# Variants of a minibinder against a bacterial DUF2281 domain-containing protein

The binder covered a surface of helices and connecting loops on a bacterial DUF2281 domain-containing protein, where nonpolar side chains lay among acidic and basic ones.

Target sequence: MMTQEQQLLDSLETLKNAVEQLASQKAKPDLIGLFEQIDNHAKALPQGTHPTLLHYLQRKSYEKARLFLLGRDAENASGNCHGHSSQSSIASD

Starting minibinder, 92 residues: PPTVEDVFVNFGEFLKKPVPPKLAEKLIAYAVRKARNHPDDKDAKRHIHIIAYYLVLRGSEAAKEKLRREAKKNKLLSAILDAAEETVKARQ

Modelled complex:
Amino acid sequence: MMTQEQQLLDSLETLKNAVEQLASQKAKPDLIGLFEQIDNHAKALPQGTHPTLLHYLQRKSYEKARLFLLGRDAENASGNCHGHSSQSSIASD
Amino acid sequence: PPTVEDVFVNFGEFLKKPVPPKLAEKLIAYAVRKARNHPDDKDAKRHIHIIAYYLVLRGSEAAKEKLRREAKKNKLLSAILDAAEETVKARQ
């Protein structure tokens, strides 16, 4: 049985693959539709969901959210931002 | 006055109305900066796509022309703008 976090993670992985196909120029995925799907899953997350994950989702930082759910939030810090804290990132530059 | 972050947080509400001119300038500057400085950052690409879609759908002709002029200088921005235009066209 899939959890709300697993459903969210699956939709984030779908988005990741779609964005990569955009760079190839051969497909024109509906990224806006995927954002809407992800937003619906995010709204289904239970109260008490980790604030760092909610912050990523609210700002539409979907790759950071994906890495967080995979236990890889430290990699978000290696891209100019600290791991599990709600820390400013690359976008502020 | 609304910020780029307000657009991301409240996207559905912003889509209901025309893009204010000062907000359009902020959005274009943000998209150009992300495309130039963070071309491999997946979240930056997603942010650019959101901005492009919003400006194509609700932006003034001046804002869309400025975005296209900037896109001619940057292949990533151009690809995302093309995809956003196709999405708007497909959803009509």

All structures were predicted by computer, and every outcome was calculated from the modelled interface rather than measured. Each variant was built on, and compared with, the best design so far, called the incumbent.

## F8Y

F8Y, in binder helix 1, underperformed the starting design in silico and was dropped. F8 had made a backbone hydrogen bond to target K60. Tyrosine adds only a hydroxyl, yet the variant could not be placed reliably on the target, so its contacts offered no explanation.

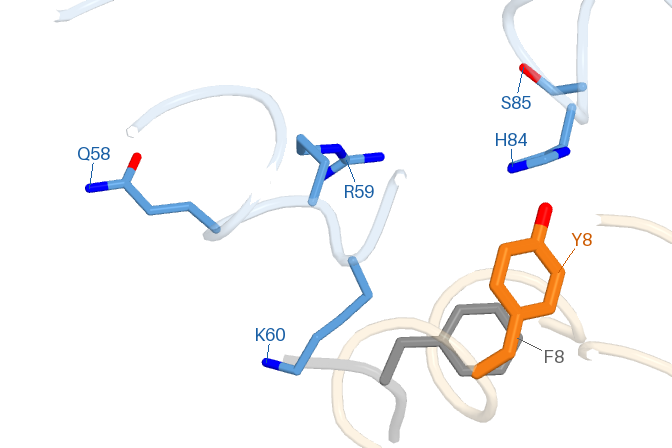
F8Y, with the old side chain in gray, the new one in orange, and target Q58, R59, K60, H84 and S85 in blue. In every panel, a dashed line is a polar contact in that particular model; the description keeps to bonds found in a majority of the models.

## K45I

With K45I in helix 3, computed binding went up sharply, and this variant became the incumbent. The lysine had only grazed target V19, whereas isoleucine rested against target V19 and A23. A branched hydrocarbon probably suited this nonpolar patch better than a flexible, charged chain.

The binder also shifted. Its V9 gained contact with target R59 and replaced F8 as the backbone partner of target K60, and its F11 reached target I32. Binder K42 and D43 lost their packing against target E63 and S61, respectively.

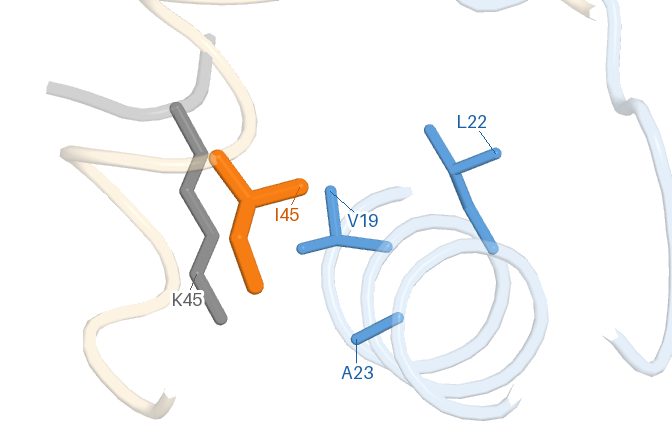
K45I beside target V19, L22 and A23.

## R91Y

R91Y, in helix 5, came out far behind in the prediction. The arginine had formed salt bridges with target D30 and E36 while lying against target I32. Tyrosine cannot supply that positive charge, which may be why the variant had no dependable placement.

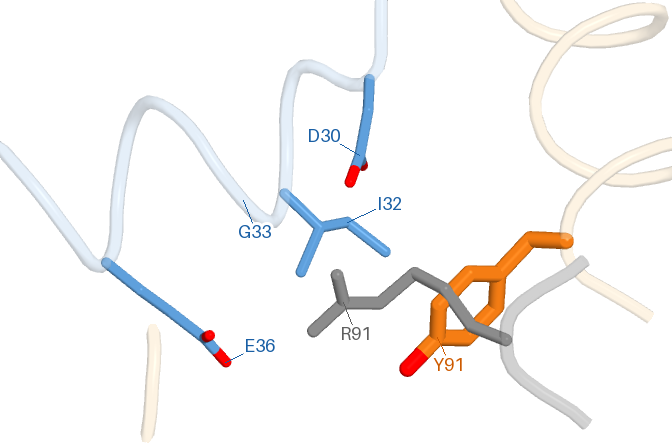
R91Y with target D30, I32, G33 and E36.

## L76F and I80T

Together, the helix 5 edits L76F and I80T underperformed the incumbent by a wide margin in silico. F76 made fuller contact with target A23 than leucine had, but T80 only brushed target L22, where isoleucine had been seated. Binder I45 lost target A23 and binder V9 lost its backbone bond, although binder K42 gained a salt bridge to target E20. Poorer nonpolar cover of target L22 was a plausible cost, but neither edit was tried alone.

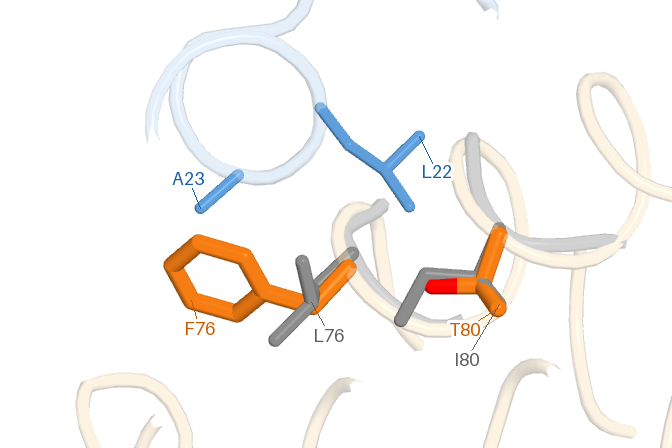
L76F and I80T near target L22 and A23.

## L76V

Computed binding went down with L76V. The light touch of leucine on target A23 disappeared with the shorter valine, while binder I45 picked up target L22. The result suggested that the reach of leucine was useful even at this marginal contact.

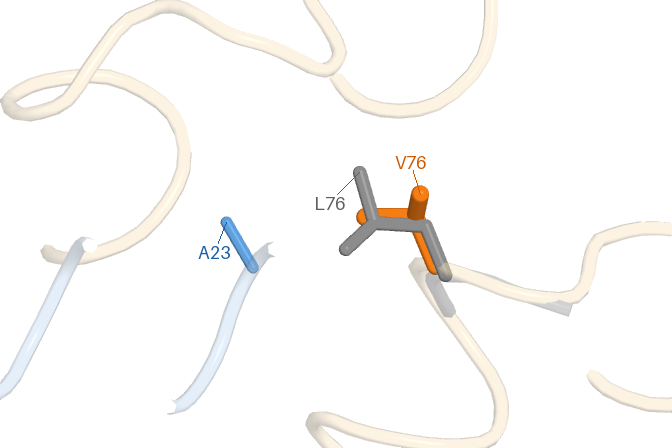
L76V next to target A23.

## V4F and Y30V

The variant combining V4F in helix 1 with Y30V in helix 2 came out behind in the prediction. Contact with target I90, near the end of that chain, passed from binder Y30 to the new F4. Binder F8 gained packing against target K60 and binder K34 a hydrogen bond to target S88, but binder V9 let go of target R59 and K60. That loss may have outweighed the gains, though it could not be assigned to either edit.

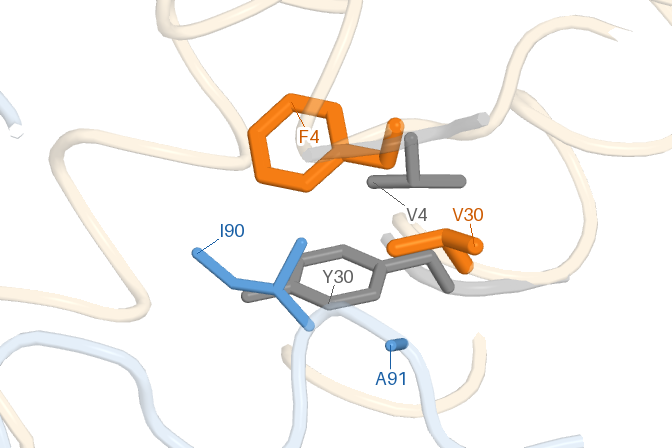
V4F and Y30V with target I90 and A91.

## K42N

K42N, in helix 3, outperformed the incumbent in silico and was carried forward alongside K45I. Lysine had lain across target K16, V19 and E20. Asparagine kept the V19 contact and hydrogen-bonded to E20. The benefit may have come from that bond, or from removing a positive charge beside target K16.

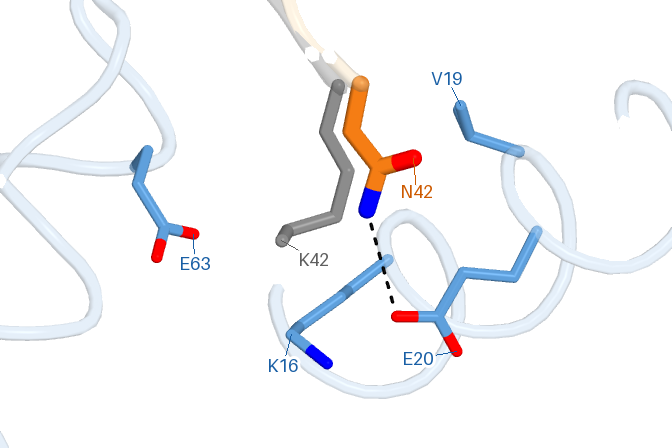
K42N among target K16, V19, E20 and E63.

## N37H

N37H, in helix 2, left computed binding about level and was not kept. Asparagine had scarcely reached target D93, and histidine found no lasting partner. Binder R33 also stopped packing against D93, hinting that the last residue of the target contributed little.

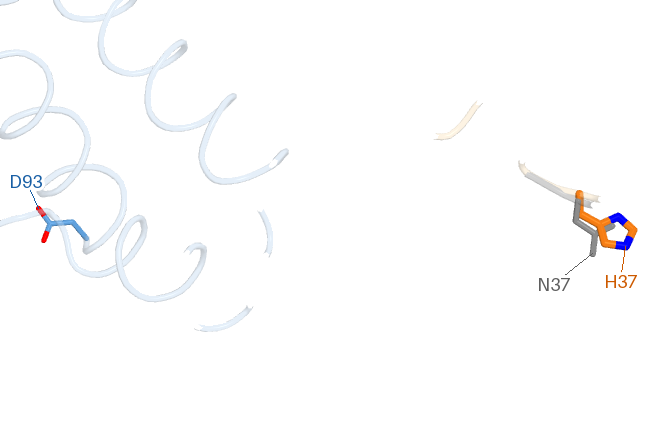
N37H near target D93.

## H47Q

Computed binding went down steeply with H47Q in helix 3. Neither side chain held a steady target contact in this comparison, so direct contacts did not explain the drop, although binder V9 lost its hold on target R59 and K60. In the starting model, H47 had hydrogen-bonded to the backbone of those same residues, so it may have helped organize this region.

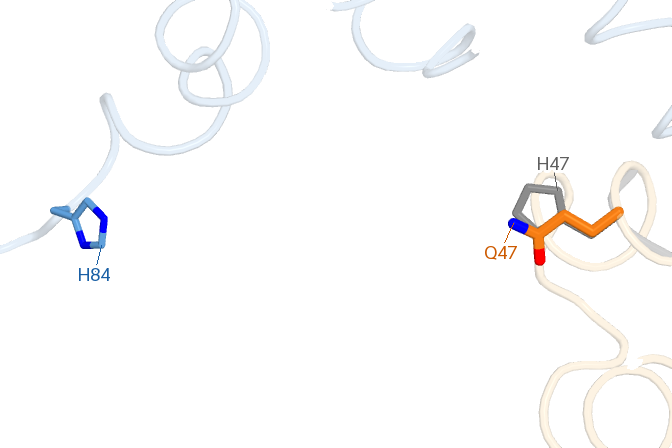
H47Q with target H84.

## R33V

R33V, in helix 2, roughly tied with the incumbent in the prediction and was not adopted. Valine gave up the packing and salt bridge that arginine had made with target D93. An ion pair at a chain end, probably mobile and exposed to water, may have been worth little.

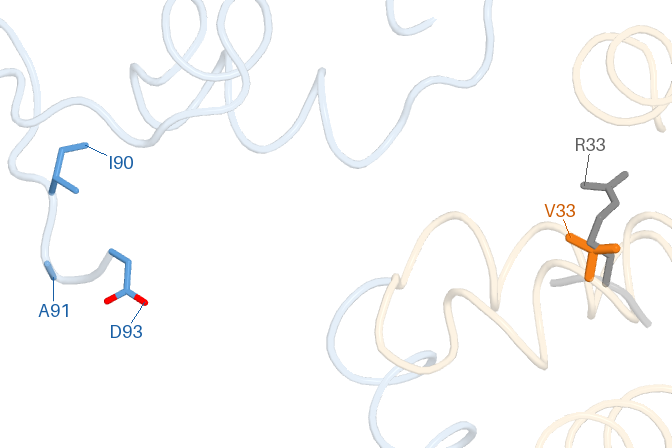
R33V alongside target I90, A91 and D93.

## V9L and L76K

Pairing V9L in helix 1 with L76K in helix 5 gave a variant that underperformed in silico. L9 still leaned on target R59 but lacked the backbone hydrogen bond to target K60. K76 met target A23, as leucine did in this incumbent, and binder A83 gained target L22. Either the missing bond or a charge beside a nonpolar patch could have been responsible.

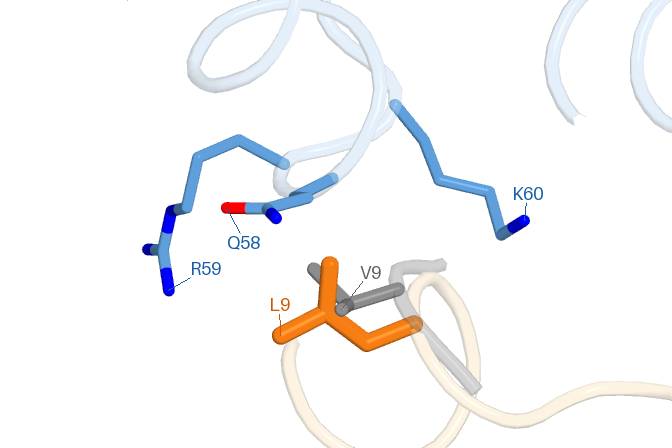
V9L beside target Q58, R59 and K60.

## D82S

D82S, in helix 5, made no appreciable difference to computed binding, and the incumbent stayed. Serine hydrogen-bonded to target K28, which aspartate had only skimmed. The new bond may simply have offset the loss of a negative charge near that lysine.

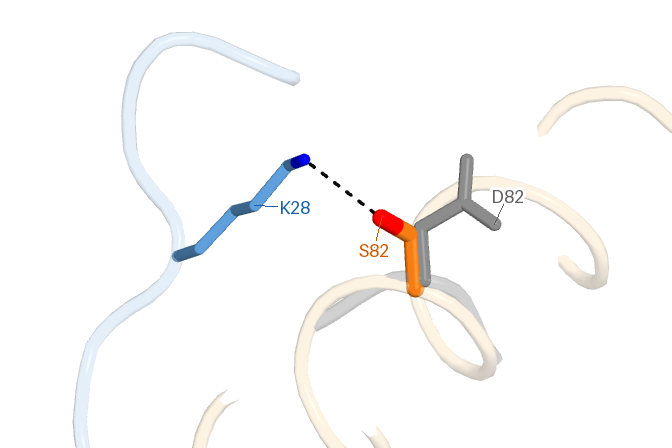
D82S next to target K28.

## D43K

The charge reversal D43K, in helix 3, fell far behind in the prediction. Aspartate had been in slight contact with target E63, while lysine just reached target R59 in a shifted complex. Binder E5 lost its salt bridge to target R59, binder V9 lost target R59 and K60, and binder R46 came close to the like charge of K60. New helix 5 contacts with target L22 and K28 did not compensate. Extra positive charge near this basic stretch probably displaced the binder.

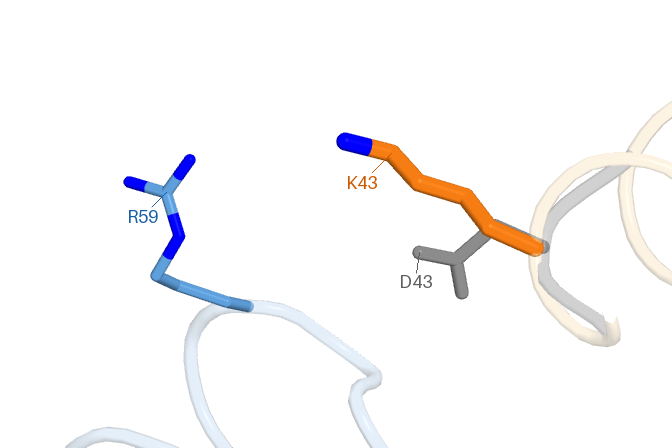
D43K near target R59, with the old binder laid onto the new pose.

## N42Y

N42Y sent computed binding down. The ring spread over target L15, K16, V19 and E63, but the hydrogen bond to target E20 was gone, as was the packing of binder R33 against target D93. Broader contact did not help, perhaps because a bulky aromatic group fitted poorly among charged neighbors.

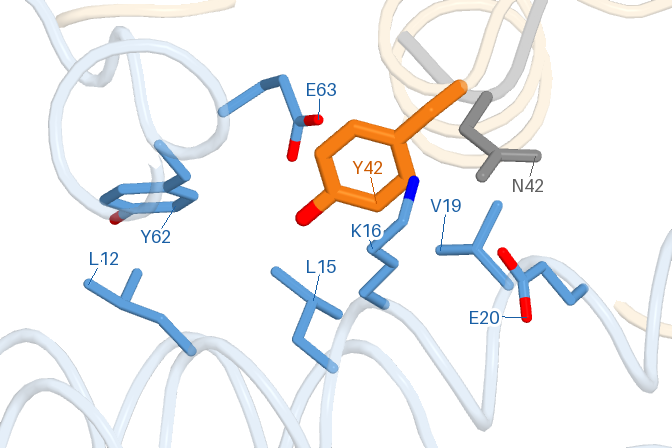
N42Y amid target L12, L15, K16, V19, E20, Y62 and E63.

## R46V and A83T

R46V in helix 3 and A83T in helix 5 together came out ahead in the prediction, and both entered the incumbent. Valine retained the contacts of arginine with target F35 and Y62, without its hydrogen bond to the backbone of target K60. Threonine extended position 83 from target K28 to L22 and P29 as well.

The backbone bond to target K60 returned from binder V9 to F8, and binder F11 also reached K60. Binder N42 traded its bond to target E20 for contact with target E63, and binder R33 stopped packing against target D93. Less charge against the aromatic rings and fuller packing under helix 5 were both plausible benefits, but no variant separated them.

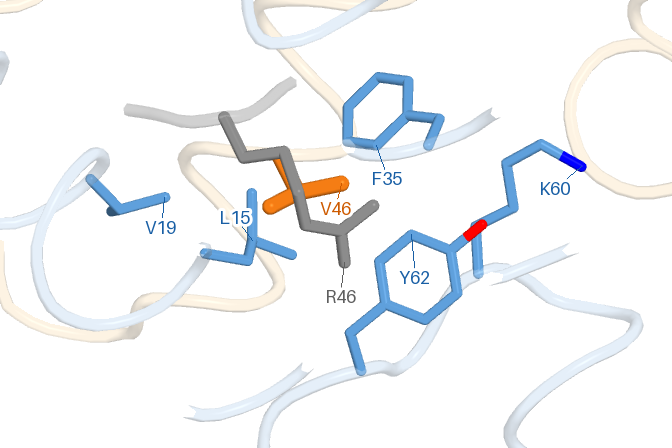
R46V with target L15, V19, F35, K60 and Y62.

## N42L and H49F

The helix 3 edits N42L and H49F performed about on par with the incumbent in silico and were not retained. Leucine added target K16 and E20 to the existing V19 and E63 contacts, and phenylalanine added target F35 to L31 and I32. Both edits may have been neutral, or their effects may have cancelled.

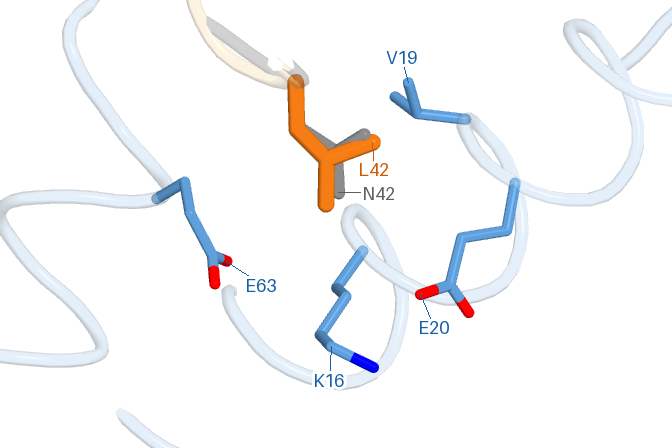
N42L among target K16, V19, E20 and E63.

## The design with K42N, K45I, R46V and A83T

The best design overall carried K42N, K45I, R46V and A83T. It came out far ahead of the start in the prediction, and its interface was modelled with confidence.

Final sequence: PPTVEDVFVNFGEFLKKPVPPKLAEKLIAYAVRKARNHPDDNDAIVHIHIIAYYLVLRGSEAAKEKLRREAKKNKLLSAILDTAEETVKARQ

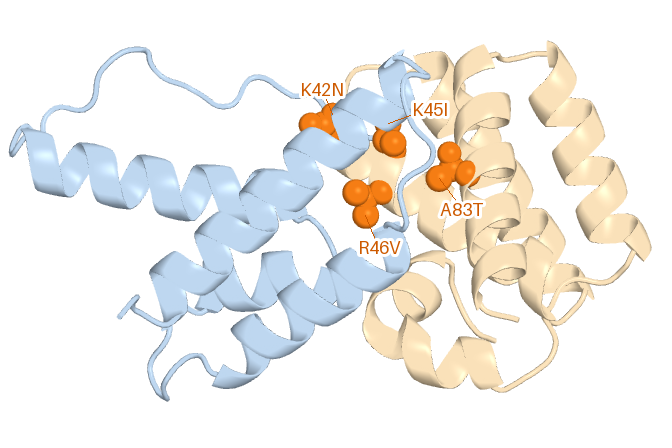
The whole final complex, with the target in pale blue, the binder in pale orange, and side chains that differ from the start as orange spheres.

## What the target wanted from a binder

The predictions favored nonpolar side chains over the helical patch formed by target V19, L22 and A23, covered by binder I45, I80 and L76, respectively. Isoleucine at 45 had the clearest support. Compact, uncharged V46 against target F35 and Y62 and T83 against target L22, K28 and P29 were favored as a pair. Binder F11, H49, Y53 and T87 gathered around target I32, and binder I50 met target F35, though none was edited alone.

Around that center, the favored design matched charges and hydrogen-bonding groups. Binder R91 paired with target D30 and E36, and binder E5 with target R59. Binder H47 and D43 bonded to the target backbone in the stretch from R59 to K64, with binder F8 and V9 alongside. At binder position 42, asparagine was preferred to lysine or tyrosine, while leucine was tolerated together with H49F.

The predictions argued most strongly against lysine at binder position 43, glutamine at 47, tyrosine at 91 and the L76F and I80T pair, and also against tyrosine at 8 or valine at 76. They gave little weight to contacts with target D93, and touching more target residues was not in itself enough to raise computed binding.